# Side-chain replacements in a minibinder against a Halobacillus DUF309 protein

The target was a DUF309 domain-containing protein from Halobacillus, possibly represented by a single domain. Its site comprised aromatic, aliphatic and polar residues on helices, together with loops rich in basic residues.

Target sequence: MYPRPYVDFLTHFHGTRDYFECHEELEEHWKETEPGYRDSVWVLLIQFAVSLYHFRRGNRKGAETLINKTFDKLSVNDKQLEQLGIDSAMFTQLILEIKDDIQSFKGYQSPVIPIFDENLVQLIKSRCAEWGVIYGTPSDFSNTKLINKHMKKFRN

Starting sequence of the 63-residue minibinder: SEERRRELERRYRAAARELARELGFEEFAEFLVDLFMLEIKDHIEDIESPEEARRLFREYLEN

Structure prediction before any mutation:
């Protein structure tokens, strides 16, 4: 049984491509379940989604920073990733590929997290259908609300 | 003292937030600053200035 925030994260990640909502779902869960644990698998997944947000928006340096922090947390979360139905070896290769894409000035492409649990994949596909989106769809760059969603200036 | 610690946290968080804005993390800045503040929590009184806190946050982001 997977935590609801994790299922919602995966649904946003693959269906809506709303990486800000990915961050919101797991940050709340992290603070509720593992407050103060900086190497948590939840922090890893948040930083992955945020790296993609910045990559998509053309903040190459921000994307590089966060994909590197994602990579650095892989080895300590190998088991936790597997417990979440993620193929940790394939996920590592995906992250290295994205890191190389960022460093080589290649364009953003919408990735798919390598989930080996077929029941989880079907659950996410069902949730995508309920939300009116298609699992695995690329980011819609014409949707400026999505691409720039939740941009706000720091006031304090 | 607890009052001094809270003042340092506020000042160093503000300095880190300022750098996060410069680096383009705007909407995710608080998450990153929260992680940084957790990183330094046991050593916050050893940090000598907001300028040093800003430099440490940049180092944190790069490592």
């Amino acid at each position: 049984m997977y935590p609801r925030p994790y299922v919602d994260f995966l649904t946003h990640f693959h269906g809506t491509r709303d990486y800000f909502e990915c961050h919101e779902e797991l940050e709340e869960h992290w603070k509720e379940t593992e407050p103060g644990y900086r190497d948590s698998v939840w922090v890893l997944l948040i930083q992955f989604a945020v790296s993609l947000y910045h990559f998509r928006r053309g903040n190459r340096k921000g994307a590089e920073t966060l994909i590197n922090k994602t990579f650095d947390k892989l080895s300590v979360n190998d088991k936790q990733l597997e417990q979440l139905g993620i193929d940790s070896a394939m996920f590592t290769q995906l992250i290295l590929e994205i890191k190389d894409d960022i460093q080589s000035f290649k364009g953003y492409q919408s990735p798919v997290i390598p989930i080996f649990d077929e029941n989880l994949v079907q659950l996410i596909k069902s949730r995508c259908a309920e939300w009116g989106v298609i699992y695995g769809t690329p980011s819609d760059f014409s949707n400026t609300k999505l691409i720039n969603k939740h941009m706000k200036k720091f006031r304090n | 003292s607890e009052e001094r610690r809270r003042e340092l946290e506020r000042r160093y968080r503000a300095a880190a937030r300022e750098l996060a804005r410069e680096l383009g993390f705007e909407e995710f800045a608080e998450f990153l600053v929260d992680l940084f503040m957790l990183e330094i929590k046991d050593h916050i009184e050893d940090i000598e200035s907001p300028e040093e806190a800003r430099r440490l946050f940049r180092e944190y982001l790069e490592n």

All structures and binding outcomes described here were computational predictions, and none came from an assay.

In the starting model, the binder met the target through the loop carrying Phe25 to Phe28, one face of helix 2, and Tyr60 and Leu61 of helix 3. Each variant was made from and compared with the parent sequence, meaning the best design at that point.

## A29F

The model suggested that A29F lowered affinity for the target. Neither alanine nor phenylalanine at this helix 2 position made a persistent target contact, so the contacts did not explain the loss. The larger ring may have crowded the binder's own fold. Ala29 was retained.

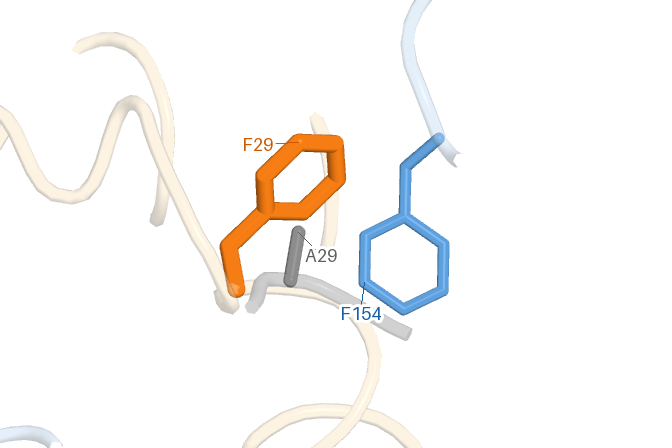
A29F is shown with target Phe154, with the old side chain in gray, the new one in orange and the target in blue. Dashes in these pictures mark polar contacts in a single prediction; the discussion ignores those that don't recur across predictions.

## R21F

Compared with the parent sequence, the binder carrying R21F showed a predicted gain in affinity. Arg21, in helix 1, had only grazed target Phe154, and Phe21 had no lasting contact with the target. Any benefit was probably indirect, perhaps through packing within the binder. R21F was carried forward.

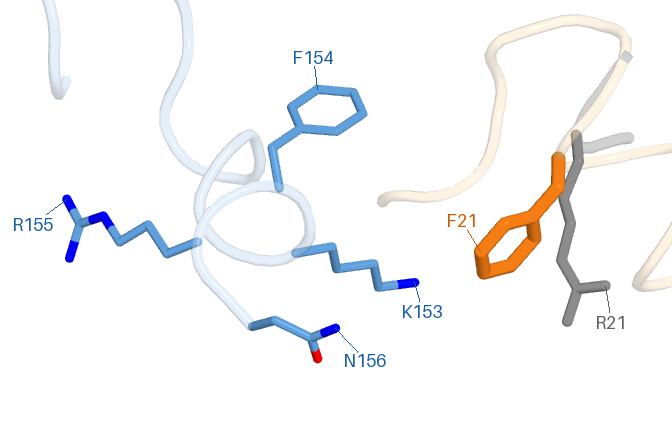
R21F is shown with target Lys153, Phe154, Arg155 and Asn156.

## E26K

The E26K variant was predicted to perform worse against the target than the parent sequence. In the parent, loop residue Glu26 had no consistent target partner. Lys26 rested against target His150, but the neighboring binder Glu27 lost its salt bridge to target Arg57. A positive charge plausibly suited this basic region poorly, and Glu26 was kept.

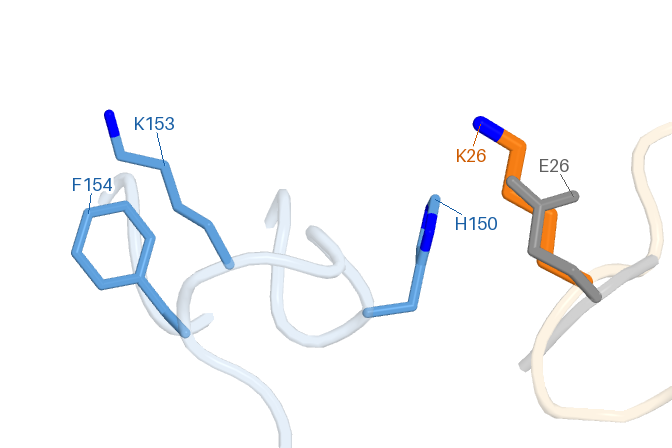
E26K is shown with target His150, Lys153 and Phe154.

## F21Y

The computed effect of F21Y on binding was neutral. Neither ring engaged the target steadily from helix 1, and the added hydroxyl appeared to be tolerated without contributing anything. Phe21 remained in the parent sequence.

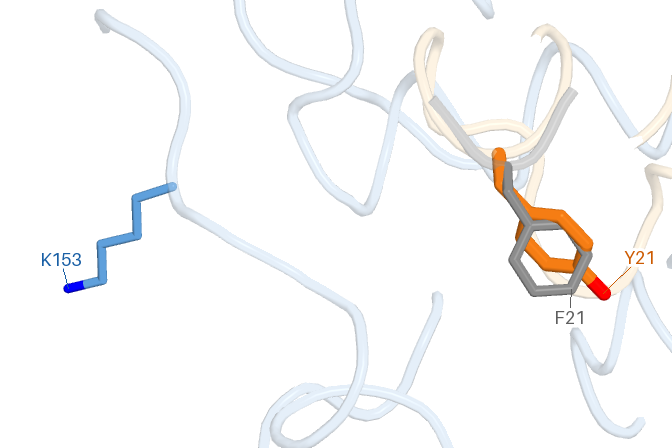
F21Y is shown with target Lys153.

## F25L

F25L was predicted to make the binder inferior to the parent sequence. From the loop, Phe25 had lain against target His54, Gly62, Thr65 and Leu66, whereas Leu25 reached only His54. The branched aliphatic side chain was apparently a poor substitute for a flat ring on this helical surface. The replacement was dropped.

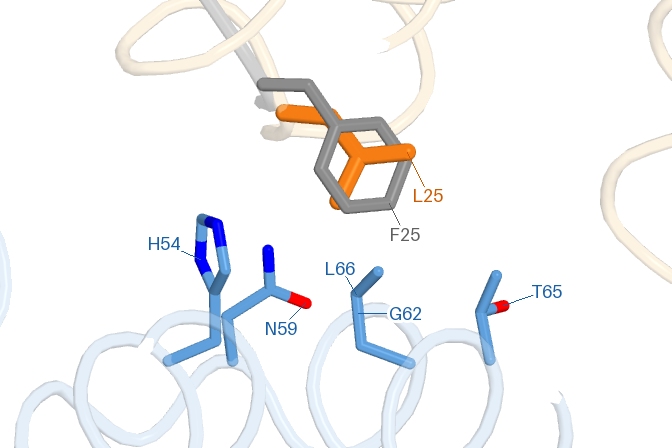
F25L is shown with target His54, Asn59, Gly62, Thr65 and Leu66.

## L23Y

Relative to the parent sequence, L23Y made the modelled interaction neither stronger nor weaker. Leu23, in helix 1, had just brushed target Asn59, while Tyr23 formed a backbone hydrogen bond to it and lay against target Lys61. Binder Gly24 also gained a backbone hydrogen bond to target Asn59, Glu26 a salt bridge to target Arg57, and Leu32 contact with target Leu66.

These gains may have been offset by losses, as binder Glu27 gave up its salt bridge to target Arg57, Phe28 left target His54, and Phe31 left target Gln47. Leu23 was retained.

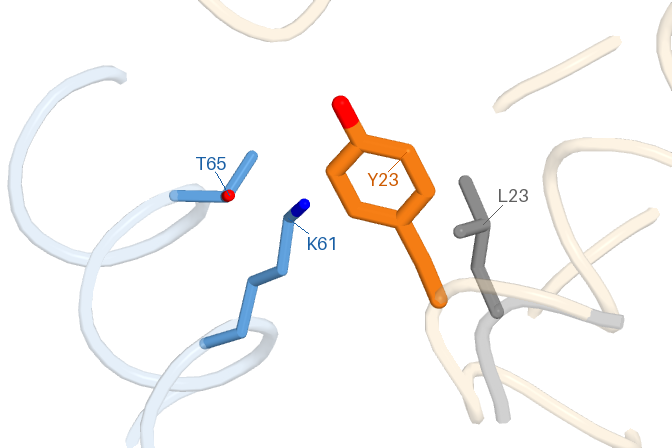
L23Y is shown with target Lys61 and Thr65.

## E26D

The model suggested that E26D left affinity where it was. Unlike Glu26, the shorter Asp26 engaged the target, hydrogen bonding to Tyr53 and forming a salt bridge with Arg57. Binder Gly24 added a backbone hydrogen bond to target Asn59. However, binder Glu27 lost its own Arg57 bridge and its packing with Tyr53, and binder Phe28 lost target His54. The loop seemed mainly to have redistributed its contacts, and Glu26 stayed.

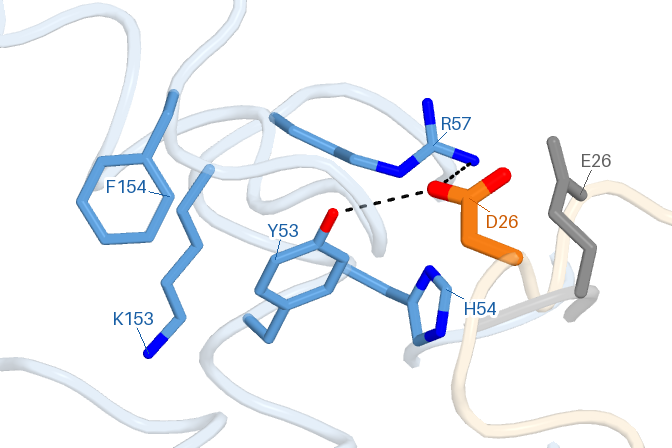
E26D is shown with target Tyr53, His54, Arg57, Lys153 and Phe154.

## F25Y

Compared with the parent sequence, the binder carrying F25Y showed no change in predicted affinity. Tyr25 preserved the loop's contacts with target His54, Gly62 and Leu66 but not Thr65, and binder Phe28 lost contact with His54. Set beside the leucine result, this suggested that the ring was the useful feature. F25Y was not adopted.

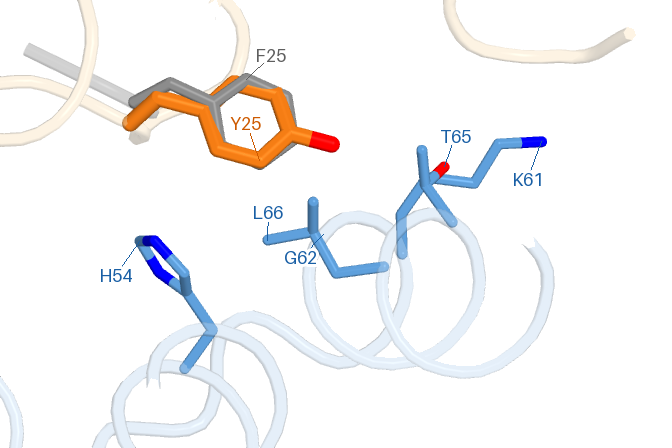
F25Y is shown with target His54, Lys61, Gly62, Thr65 and Leu66.

## F28L

In the model, the F28L variant performed on par with the parent sequence. Loop residue Phe28 had nestled among target Phe20, His23, Val50, Tyr53 and His54, and leucine kept all but His54. Binder Glu27 lost its interactions with target Tyr53 and Arg57, while Glu26 took over the Arg57 salt bridge. Binder Gly24 gained a backbone hydrogen bond to target Asn59, and Phe31 reached target Val43.

A nonaromatic side chain could apparently cover this largely hydrophobic patch adequately. With no gain predicted, Phe28 was kept.

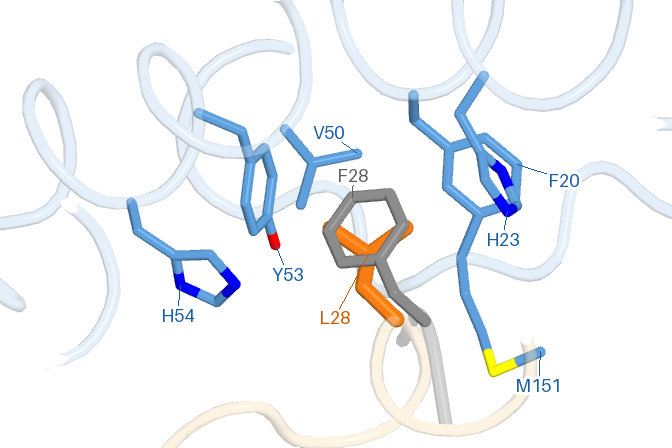
F28L is shown with target Phe20, His23, Val50, Tyr53, His54 and Met151.

## E27P

The computed effect of E27P on binding was positive. Pro27 sat against target Phe20, Tyr53 and His150 as Glu27 had, but lacked the hydrogen bond to Tyr53 and the salt bridge to Arg57. Binder Gly24 gained a backbone hydrogen bond to target Asn59, and Phe31 exchanged target Gln47 for Val43. Binder Phe25 and Phe28 both lost target His54.

Proline restricts the backbone and offers a nonpolar ring to aromatic neighbors. It may therefore have steadied the loop enough to outweigh the lost polar bonds. E27P joined R21F in the parent sequence.

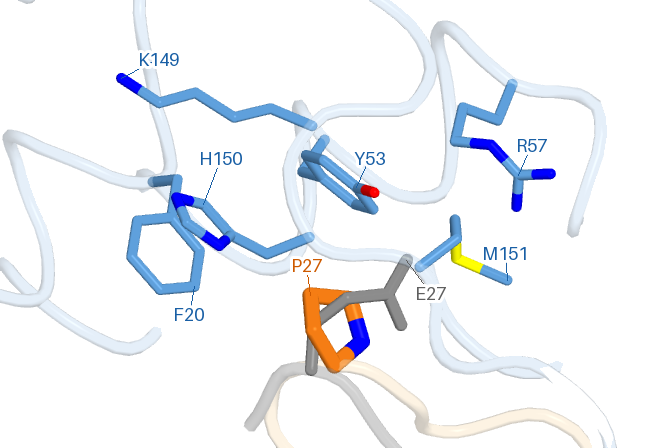
E27P is shown with target Phe20, Tyr53, Arg57, Lys149, His150 and Met151.

## E26L

E26L was expected to make the binder inferior to the parent sequence in binding the target. In the proline-containing loop, Glu26 had made glancing contact with target Tyr53, His54 and Met151. Leu26 only skimmed Tyr53 and His54, and binder Phe31 lost target Val43. These small shifts explained little, but the lysine, aspartate and leucine results together pointed to a preference for negative charge. Glu26 was retained.

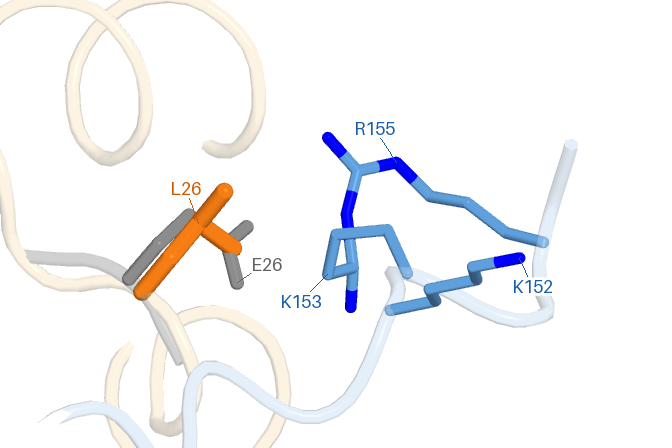
E26L is shown with target Lys152, Lys153 and Arg155.

## F28I

Relative to the parent sequence, F28I made the predicted interaction much weaker. Where Phe28 had contacted target Phe20, His23, Val50 and Tyr53, Ile28 met only Val50. In helix 3, binder Leu61 also lost target Thr65. Because leucine had been tolerated, albeit in an earlier parent, shape was the likely problem: isoleucine branches next to the backbone, which may have limited its reach or strained the loop. F28I was discarded.

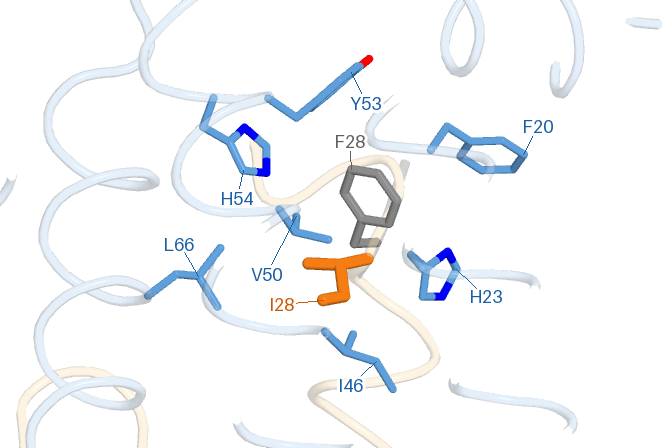
F28I is shown with target Phe20, His23, Ile46, Val50, Tyr53, His54 and Leu66.

## L38I

The model suggested that L38I left affinity lower than before. Both side chains at this helix 2 position lay against target Trp30, Gly36 and Arg38, but the backbone hydrogen bond to Arg38 disappeared with isoleucine. Binder Phe31 also shifted from target Val43 to Gln47. Branching near the backbone suits helices less well and may have disturbed the local geometry. Leu38 stayed.

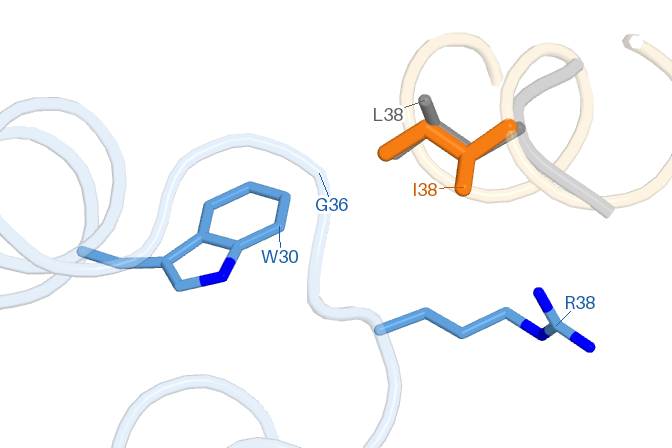
L38I is shown with target Trp30, Gly36 and Arg38.

## F28N

Compared with the parent sequence, the binder carrying F28N showed a loss of predicted affinity. Asn28 kept the loop's contact with target Val50 but not those with Phe20, His23 and Tyr53. Binder Leu38 also lost its backbone hydrogen bond to target Arg38. The small polar amide probably could not cover the patch as phenylalanine or leucine had. The parent sequence was unchanged.

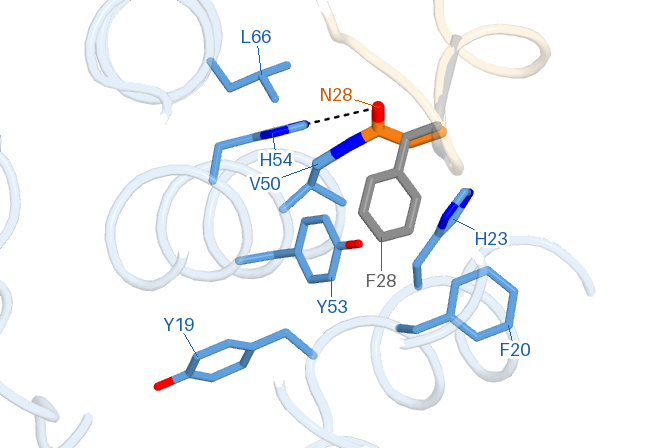
F28N is shown with target Tyr19, Phe20, His23, Val50, Tyr53, His54 and Leu66.

## F25H

The F25H variant was predicted to perform better against the target than the parent sequence. In that parent, Phe25 had rested on target Gly62, Thr65 and Leu66. His25 kept only Gly62 among these, but it both contacted and hydrogen bonded to target His54. Binder Phe28 regained His54, the backbone hydrogen bond to target Asn59 passed from binder Gly24 to Leu23, and Phe31 returned from target Val43 to Gln47.

Histidine preserved the flat ring that leucine lacked and made a hydrogen bond seen with neither phenylalanine nor tyrosine, a combination that may have accounted for the gain. F25H was carried forward.

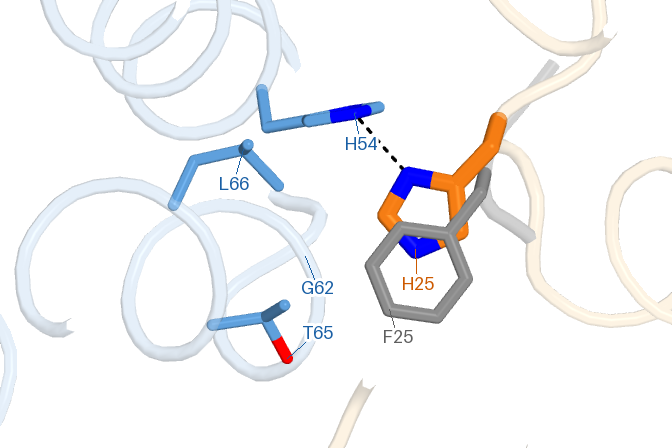
F25H is shown with target His54, Gly62, Thr65 and Leu66.

## L35Y

The computed effect of L35Y on binding was strongly negative. Tyr35, in helix 2, kept leucine's contacts with target Trp30, Arg38 and Val43 and added a hydrogen bond to the Arg38 backbone, so its own contacts did not explain the drop. Elsewhere, binder Leu23 lost its backbone hydrogen bond to target Asn59, binder Leu61 lost target Thr65, and binder Glu62 met target Lys61. The bulkier ring may have altered how the whole binder was seated. Leu35 was retained.

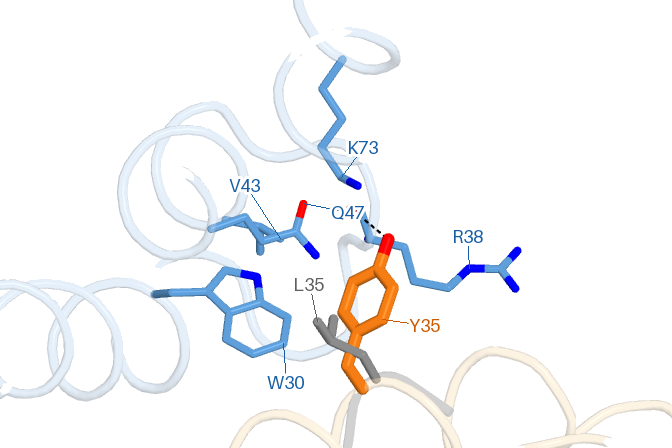
L35Y is shown with target Trp30, Arg38, Val43, Gln47 and Lys73.

## The resulting design and the target's preferences

The best design overall combined R21F, F25H and E27P. It was predicted to bind far better than the starting design, and its interface was modelled with confidence.

Final sequence: SEERRRELERRYRAAARELAFELGHEPFAEFLVDLFMLEIKDHIEDIESPEEARRLFREYLEN

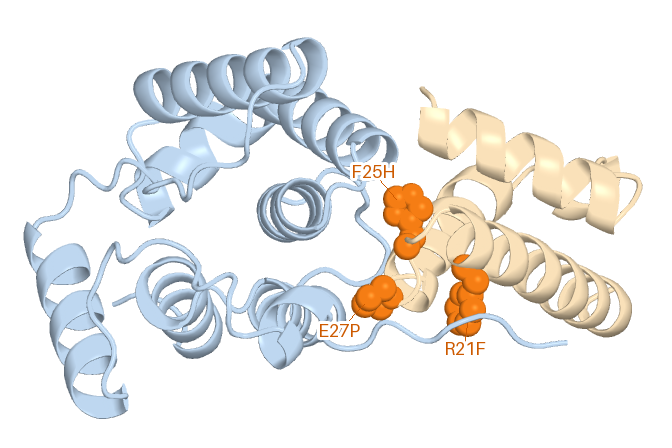
The whole complex is shown with the target in pale blue, the binder in pale orange and the side chains changed by R21F, F25H and E27P as orange spheres.

In the binder's loop, the predictions favored a ring at position 25, preferably a histidine hydrogen bonded to target His54, followed by an acidic residue at 26. Proline was preferred to glutamate at 27, against target Phe20, Tyr53, His150 and Met151. Position 28 called for a hydrophobic side chain, phenylalanine or leucine, able to reach target Phe20, His23, Val50 and Tyr53. An aromatic residue was favored at 21 despite having no persistent target contact.

In helix 2, binder Phe31, Leu35 and Leu38 gathered around target Trp30, with leucine favored over the alternatives tried at 35 and 38. Binder Asp34 and Glu39 formed salt bridges with target Lys31 and Arg38, respectively, while Tyr60 and Leu61 of helix 3 met target Lys69 and Thr65. Like Phe31, these residues were never varied, so their requirements remained untested.

The predictions argued against leucine at binder position 25, lysine or leucine at 26, asparagine at 28, phenylalanine at 29 and isoleucine at 38, and most strongly against isoleucine at 28 and tyrosine at 35. Overall, they appeared to favor side chains of suitable shape and charge over those that merely added contacts.